Facing a Loop Tryptophan: A Minibinder on a Histidine Phosphatase Family Protein

The most distinctive feature of this site is a tryptophan held out on a loop, a broad aromatic surface with arginines and acidic residues close by. It belongs to a histidine phosphatase family protein from Saprospiraceae bacterium, and the binder is a 93-residue helical minibinder. Every structure and outcome below is computed, not measured, so each statement about binding is a prediction.

Target sequence: MQKLIFVVRHAKSSWESPLKDLDRPLNDRGIRTAPIMAALFKDLILGPTLVISSPANRAFSTAKVFHAECQLEEPIKVVNDLYFGDEESYLESIRKVADKFRTVALFGHNPKVEDFSARVVNGYTGNVPTCAIMSFISEVNEWKEVDWSTIQYNKHYFPKELE

Starting binder sequence: HHHFHFDLEDDDASDEMQGIGQILDKIMEAKDKKDEEAAVKAAKEFLKEAEKMSEGLRRHLRAYLERLFRESKDKDDKRIFIFLYDKVADLDQ

Backbone model:
Amino acid sequence: MQKLIFVVRHAKSSWESPLKDLDRPLNDRGIRTAPIMAALFKDLILGPTLVISSPANRAFSTAKVFHAECQLEEPIKVVNDLYFGDEESYLESIRKVADKFRTVALFGHNPKVEDFSARVVNGYTGNVPTCAIMSFISEVNEWKEVDWSTIQYNKHYFPKELE
Amino acid sequence: HHHFHFDLEDDDASDEMQGIGQILDKIMEAKDKKDEEAAVKAAKEFLKEAEKMSEGLRRHLRAYLERLFRESKDKDDKRIFIFLYDKVADLDQ
Repeated sequence: MQKLIFVVRHAKSSWESPLKDLDRPLNDRGIRTAPIMAALFKDLILGPTLVISSPANRAFSTAKVFHAECQLEEPIKVVNDLYFGDEESYLESIRKVADKFRTVALFGHNPKVEDFSARVVNGYTGNVPTCAIMSFISEVNEWKEVDWSTIQYNKHYFPKELE
Repeated sequence: HHHFHFDLEDDDASDEMQGIGQILDKIMEAKDKKDEEAAVKAAKEFLKEAEKMSEGLRRHLRAYLERLFRESKDKDDKRIFIFLYDKVADLDQ
């Protein structure tokens, strides 16, 4: 059964103290871009959808815009290791998704979004801009069966490519 | 210190990396003292120096920050490395 996986880098954030990185809010550009990408995302998802976010304000704020645009009923799930872990933490979060969901979207940070993409795509792309949507599929019966070998790249959507 | 050493082929590039490593020391010292103003000042110095680097050298700097993030066991250190990574990456967008 085809499962949809989206990995999204947070929208552009403000400059803040390095001691308060978790609290950095979206800046004006990020606030404008997030709804545009959320409208696109709404057309990409299939079936029941779970949104998972890093605890960082910029990631959760981006996730809230996407969640609201899609009118999702399932609350956003916060996973600390989307911020503190590495790309393996993203895979582990995917593997724990309840099987009632057909689509999962994870909102996180570089370099981890880039590293996740590089583990799936031969010929590493290197750059995933803010608010980019990285789209993948996995042909498995259950989310717990998802592994690096089952994930296939589908497409990317970058804000600047939509203008 | 271990956070600030790079093995580079170019003597001028090595000097630039040594300078930015010393600024990273200032950021980490400010973190240890919980001195937010000093941390902000040192982070701005860090980004001004990173802005002067070639794109290739900034790629090495980002790789180093990622390595520091992966190897660190201190969550406060991780927040600083991801902050700096994010801001250095913005310079090449």

The tryptophan is the target's Trp15. In the starting model, the binder's Phe83, on helix 4, packs against it and against neighbors including Pro18 and Arg24. Nearby, the binder's Asp86 forms salt bridges with the target's Arg9 and Arg24. On helix 3, the binder's Phe69 packs on the target's Phe84 and Lys112, while Arg70 pairs with the acids Asp86, Glu87 and Asp115 of the target. On helix 2, the binder's Glu36 bonds to the target's Ser17 and Lys20. Below, "the template" means the best design so far, and each candidate is the template plus the substitutions named.

Problem: Does Asp86→Glu/Ala89→Gln, both on helix 4, cost us anything in predicted binding to the target?

Solution: No, predicted binding improves by a large margin, and this candidate becomes the template. Asp86 paired with the target's Arg9 and Arg24; Glu86 keeps both and adds Arg58, though it also sits near the like-charged Asp21. Ala89 had no steady contact, whereas Gln89 hydrogen-bonds to the target's Arg9, Asn110 and Glu114. A longer acid among several arginines probably helps, but the two changes are not separated.

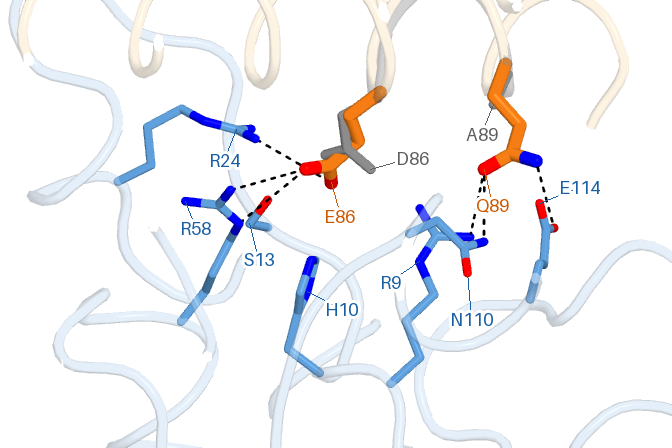
Asp86→Glu and Ala89→Gln, with the old side chains in gray, the new ones in orange and target residues, including Arg9, Arg24, Arg58 and Asn110, in blue. These views use one predicted model apiece and draw its polar contacts as dashes; only those that persist from model to model count as bonds in the text.

Problem: I would be grateful to learn whether the Ala30→Ser/Glu36→Leu variant, on helices 1 and 2, is expected to keep, gain or lose binding to the target.

Solution: It is likely to lose binding, and heavily; the template stands. Ala30 made only slight contact with the target's Leu19, but Glu36 hydrogen-bonded to Ser17 and formed a salt bridge with Lys20. The model finds no reliable placement for the candidate, so there are no new contacts to read. One likely factor is that leucine cannot replace glutamate's charge beside a lysine.

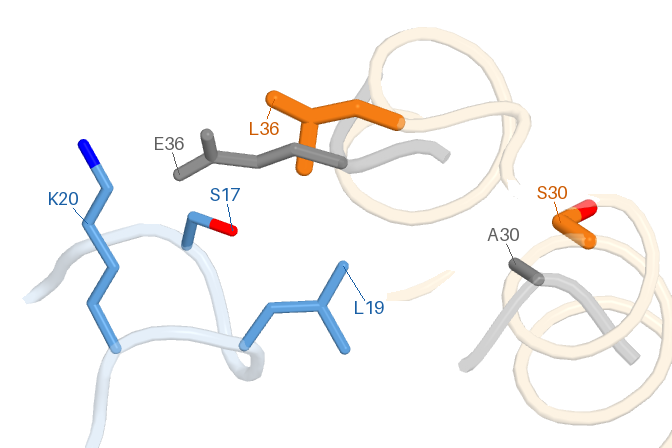
Glu36→Leu and Ala30→Ser near the target's Ser17, Leu19 and Lys20.

Problem: Does Phe69→Tyr/Arg70→Lys/Lys78→Gln/Glu86→Leu, spread over helices 3 and 4, leave predicted binding unchanged?

Solution: No, predicted binding drops sharply, and the template is kept. Four anchors change together: Phe69 on the target's Phe84 and Lys112, Arg70 on its three acids, Lys78 on Phe84 and that residue's backbone, and Glu86 on its three arginines. The model cannot settle the altered binder on the site. Replacing Glu86 with uncharged leucine removes those salt bridges, a plausible contributor, but blame cannot be divided among the four.

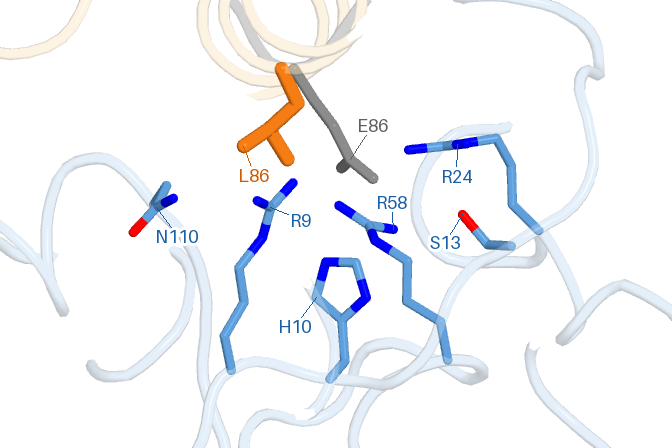
Glu86→Leu, laid onto the earlier design's pose, near the target's Arg9, Arg24, Arg58 and Asn110.

Problem: Is predicted binding lost with Lys75→Phe/Lys78→Gly, both on helix 4?

Solution: Yes, it declines badly, and the template carries on. Both lysines packed on the target's Phe84, and Lys78 also hydrogen-bonded to its backbone. No trustworthy pose emerges for the candidate. Glycine has no side chain with which to make Lys78's contacts, which may matter here, but the new phenylalanine could also be at fault.

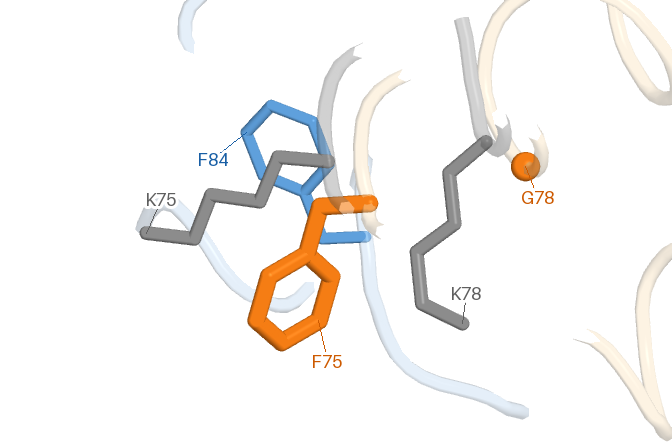
Lys75→Phe and Lys78→Gly beside the target's Phe84.

Problem: Does Glu36→Asp/Lys78→Thr, on helices 2 and 4, cost us anything in predicted binding to the target?

Solution: Yes, some predicted binding is lost, and the template stays. Asp36 keeps the hydrogen bond to the target's Ser17 but loses both the packing and the salt bridge with Lys20. Thr78 still packs on the target's Phe84 but no longer bonds to its backbone. Both replacements are shorter, so reduced reach is a reasonable inference. Elsewhere, the binder's Phe69 moves from the target's Phe84 to Pro111.

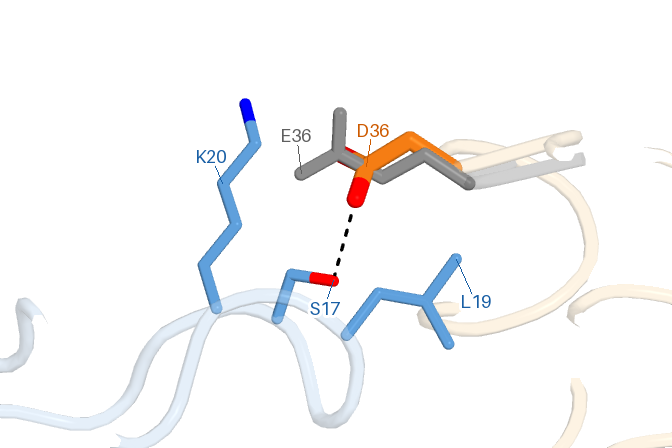
Glu36→Asp near the target's Ser17, Leu19 and Lys20.

Problem: I would be grateful to learn whether the Lys44→Leu/Arg79→Tyr variant, on helices 2 and 4, is expected to keep, gain or lose binding to the target.

Solution: It is likely to lose some binding, so the template is unchanged. Yet Leu44 still packs on the target's Trp15, as Lys44 did, and Tyr79 keeps Arg79's packing on Leu22 and Tyr83 while adding Phe84. The listed contacts do not explain the decline.

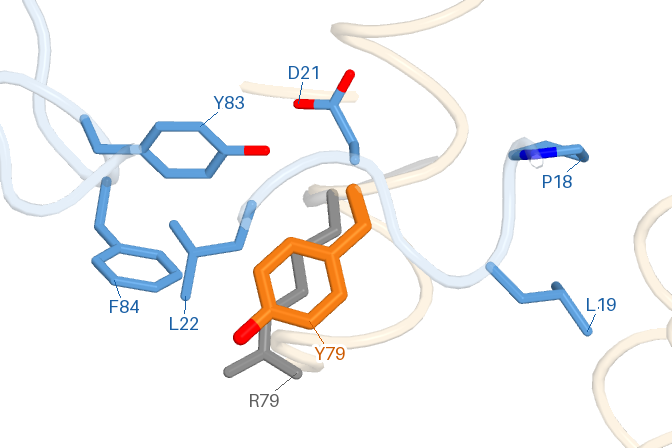
Arg79→Tyr among target residues including Leu22, Tyr83 and Phe84.

Problem: Does Ala39→Ile/Phe69→Asn, on helices 2 and 3, leave predicted binding unchanged?

Solution: No, it goes down by a wide margin, and the template remains. Ile39 keeps Ala39's contact with the target's Leu19 and adds Pro18. Asn69, however, only grazes Lys112 and loses Phe84, which Phe69 had covered. Trading an aromatic ring for a small polar group may weaken that patch, though the bulkier Ile39 cannot be cleared.

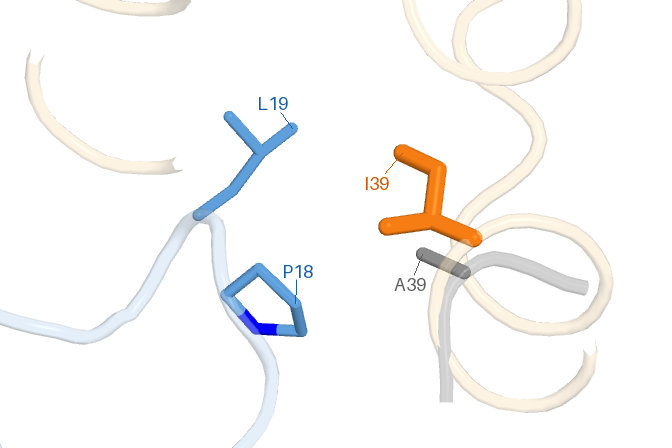
Ala39→Ile beside the target's Pro18 and Leu19.

Problem: Is predicted binding lost with Lys78→Gln/Tyr85→Phe, both on helix 4?

Solution: Yes, a large decline is predicted, and the template is retained. Lys78 packed on the target's Phe84 and bonded to its backbone; Tyr85 packed on Asn110 and Pro111. The candidate has no dependable pose to compare. Lysine's positive charge and tyrosine's hydroxyl both disappear, and either loss might contribute.

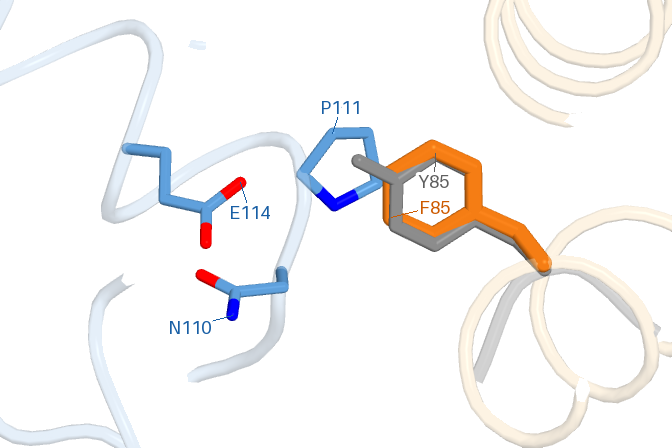
Tyr85→Phe, laid onto the earlier design's pose, near the target's Asn110, Pro111 and Glu114.

Problem: Does Lys75→Arg/Ile82→Gln, both on helix 4, cost us anything in predicted binding to the target?

Solution: No, predicted binding improves, and both substitutions enter the template. Arg75 packs on the target's Phe84 just as Lys75 did. Ile82 packed on Tyr83 and His109; Gln82 keeps Tyr83, gives up His109, and hydrogen-bonds to Lys112 and to the backbone of Asn110. A polar side chain probably suits this spot better than a greasy one, although the pair was not split.

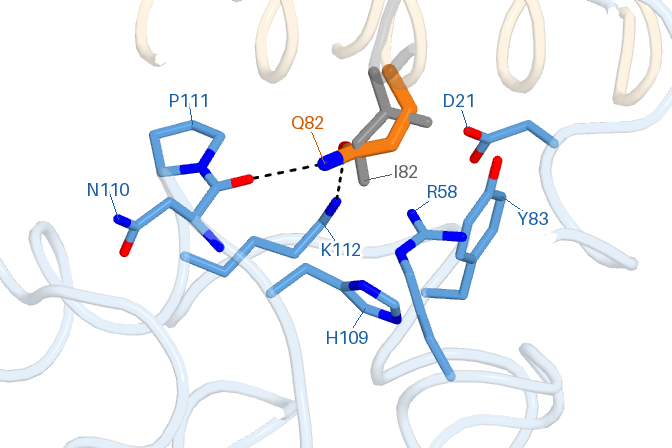
Ile82→Gln near target residues including Tyr83, His109, Asn110 and Lys112.

Problem: I would be grateful to learn whether the Phe69→Tyr/Phe83→Val variant, on helices 3 and 4, is expected to keep, gain or lose binding to the target.

Solution: It is likely to lose a great deal of binding, and the template holds its place. Tyr69 bonds to the backbone of the target's Gly85 and packs on Pro111 and Lys112, but no longer on Phe84. Val83 keeps only Trp15 and Asp21, losing Glu16, Ser17, Pro18 and Arg24. Valine's smaller, non-aromatic side chain plausibly covers too little. The binder's Arg70 also loses its salt bridges with the target's Asp86 and Glu87.

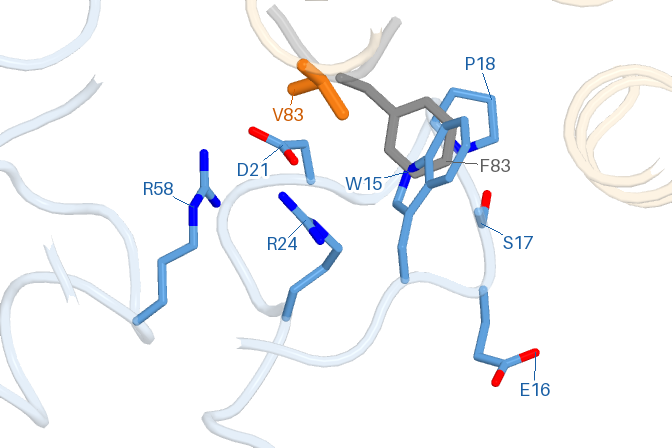
Phe83→Val among target residues including Trp15, Pro18, Asp21 and Arg24.

Problem: Does Lys31→Gly/Glu66→Asp/Arg79→Asn/Lys87→Leu, with changes on helices 1, 3 and 4, leave predicted binding unchanged?

Solution: No, it goes up, and all four substitutions join the template. Gly31 makes less of the target's Leu19 than Lys31 did. Asp66 still packs on Pro111, near the like-charged Asp115. Asn79 keeps Leu22 and hydrogen-bonds to Tyr83. Leu87 still packs on Trp15 but no longer places a positive charge near Arg24, a likely benefit. The credit belongs to the group, not to any one member.

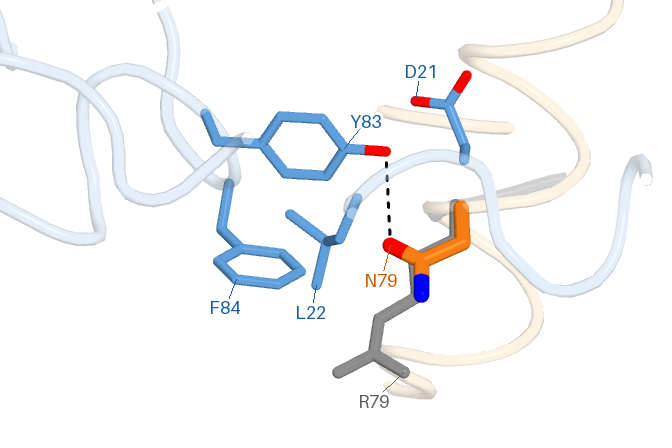
Arg79→Asn near the target's Asp21, Leu22, Tyr83 and Phe84.

Problem: Is predicted binding lost with Phe83→Tyr/Tyr85→Val, both on helix 4?

Solution: Yes, it falls steeply, and the template is not replaced. Tyr83 still packs on the target's Trp15, Pro18, Asp21 and Arg24 and gains a hydrogen bond to Trp15's backbone, but it loses Ser17. Val85 keeps Pro111 and drops Asn110. Swapping tyrosine for smaller valine may thin the contact there, but the added hydroxyl at 83 is not ruled out as a cause.

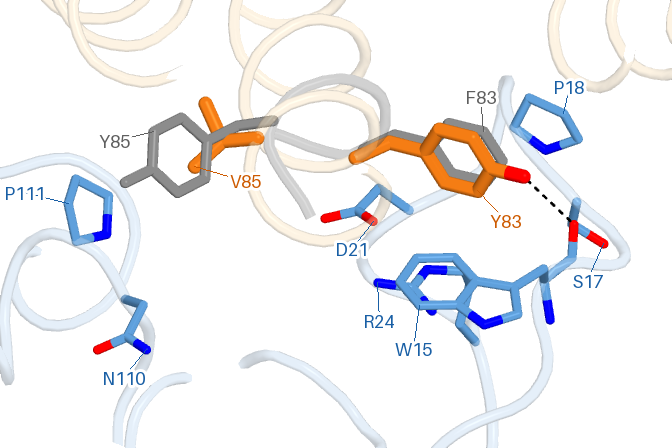
Phe83→Tyr and Tyr85→Val near target residues including Trp15, Arg24, Asn110 and Pro111.

Problem: Does Glu36→Leu/Gln82→Glu, on helices 2 and 4, cost us anything in predicted binding to the target?

Solution: Yes, the predicted loss is large, and the template survives. Glu36 served the target's Ser17 and Lys20; Gln82 packed on Tyr83 and bonded to Lys112 and the backbone of Asn110. The candidate's position on the target cannot be modeled with confidence. Losing the charge that paired with Lys20 is a plausible factor, while the effect of the new charge at 82 stays unclear.

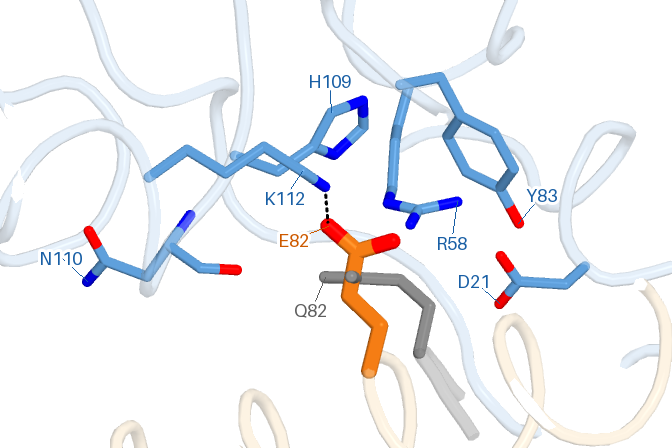
Gln82→Glu near target residues including Tyr83, Asn110 and Lys112.

Problem: I would be grateful to learn whether the Ile27→Tyr/Phe69→Ile variant, on helices 1 and 3, is expected to keep, gain or lose binding to the target.

Solution: It is likely to lose much of its binding, so the template does not change. Tyr27 still packs on the target's Pro18 and adds a hydrogen bond to its backbone. Ile69 makes only faint contact with Pro111 and Lys112 and misses Phe84. Losing the aromatic ring at 69 is one plausible cause; another is that the binder's Glu36 gives up its contacts with Ser17 and its packing on Lys20.

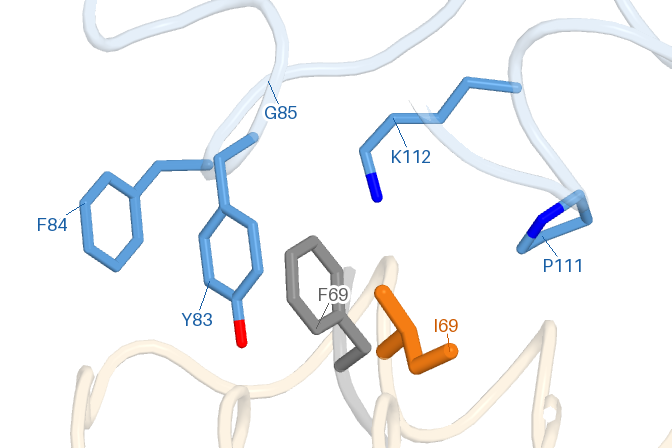
Phe69→Ile near target residues including Phe84, Pro111 and Lys112.

Problem: Does Glu36→Lys/Asn79→Ile, on helices 2 and 4, leave predicted binding unchanged?

Solution: Yes, roughly unchanged, and with no gain the template is kept. Lys36 retains only packing on the target's Ser17, losing the hydrogen bond there and the salt bridge with Lys20. Ile79 gives up the hydrogen bond to Tyr83 but packs on Asp21, Leu22, Tyr83 and Phe84. The wider nonpolar packing may offset the lost polar contacts.

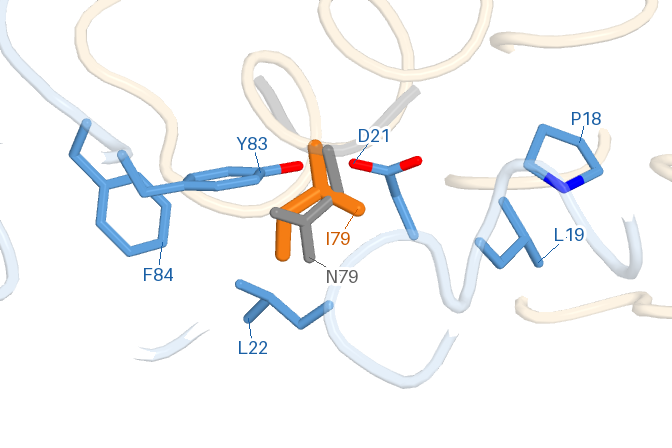
Asn79→Ile among target residues including Asp21, Leu22, Tyr83 and Phe84.

Problem: Is predicted binding lost with Glu36→Lys/Glu86→Tyr, on helices 2 and 4?

Solution: Yes, it declines severely, and the template stands. Glu86 had hydrogen-bonded to the target's His10, packed on Trp15 and formed salt bridges with Arg24 and Arg58. With tyrosine there, and lysine at 36, the model offers no pose worth reading. Removing a negative charge from beside two arginines is the likeliest reason, though Lys36 may add to the harm.

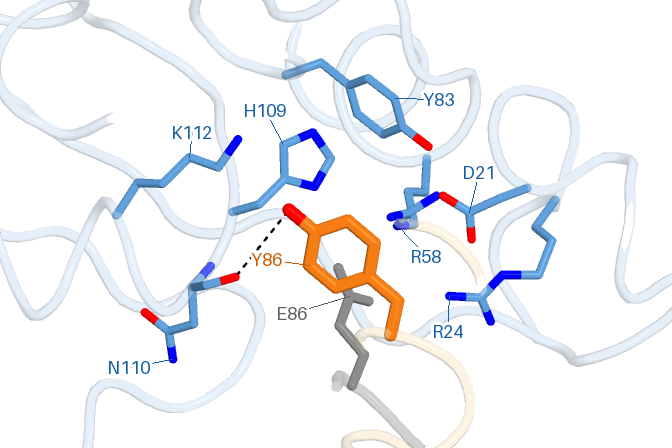
Glu86→Tyr near target residues including Asp21, Arg24, Arg58 and Asn110.

The best design overall is therefore the template set by Lys31→Gly/Glu66→Asp/Arg79→Asn/Lys87→Leu, on top of the two earlier accepted pairs. It is predicted to bind far better than the starting design.

Final binder sequence: HHHFHFDLEDDDASDEMQGIGQILDKIMEAGDKKDEEAAVKAAKEFLKEAEKMSEGLRRHLRAYLDRLFRESKDRDDKNIFQFLYELVQDLDQ

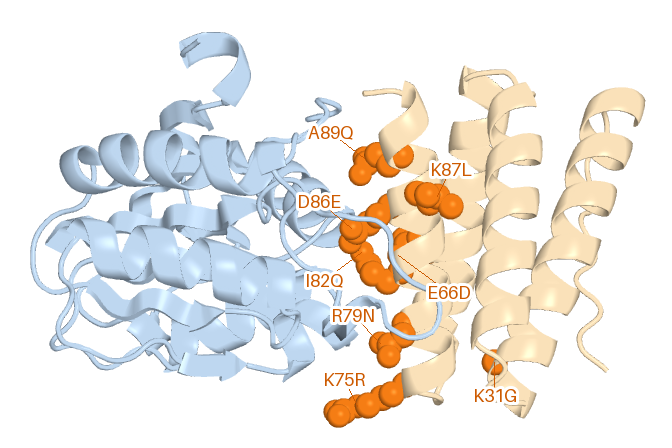
The whole final complex, with the target in pale blue, the binder in pale orange and the side chains that differ from the start as orange spheres.

What does this target want from a binder? Every candidate changed at least two residues, so these are leanings, not proofs. Around the target's Trp15, the predictions favor phenylalanine at binder position 83; valine and tyrosine both came with large losses. Beside it, position 86 wants a long acid facing the target's arginines, and leucine or tyrosine there is best avoided. At 69, phenylalanine is favored for covering the target's Phe84, since tyrosine, asparagine and isoleucine all accompanied steep declines. Lysine at 78 and tyrosine at 85 also look worth keeping. Position 82 favors neutral, polar glutamine over isoleucine, and probably over glutamate. At 36, glutamate suits the target's Ser17 and Lys20; leucine is a poor choice, aspartate seems weaker, and lysine was tolerated only alongside isoleucine at 79. Position 79 is more flexible: asparagine and isoleucine both appear workable, while tyrosine came with a loss. In short, the predictions favor aromatic rings over the target's exposed rings and proline, acids facing its basic residues, and neutral polar groups near Asn110. They warn against trading those anchors for smaller or wrongly charged side chains.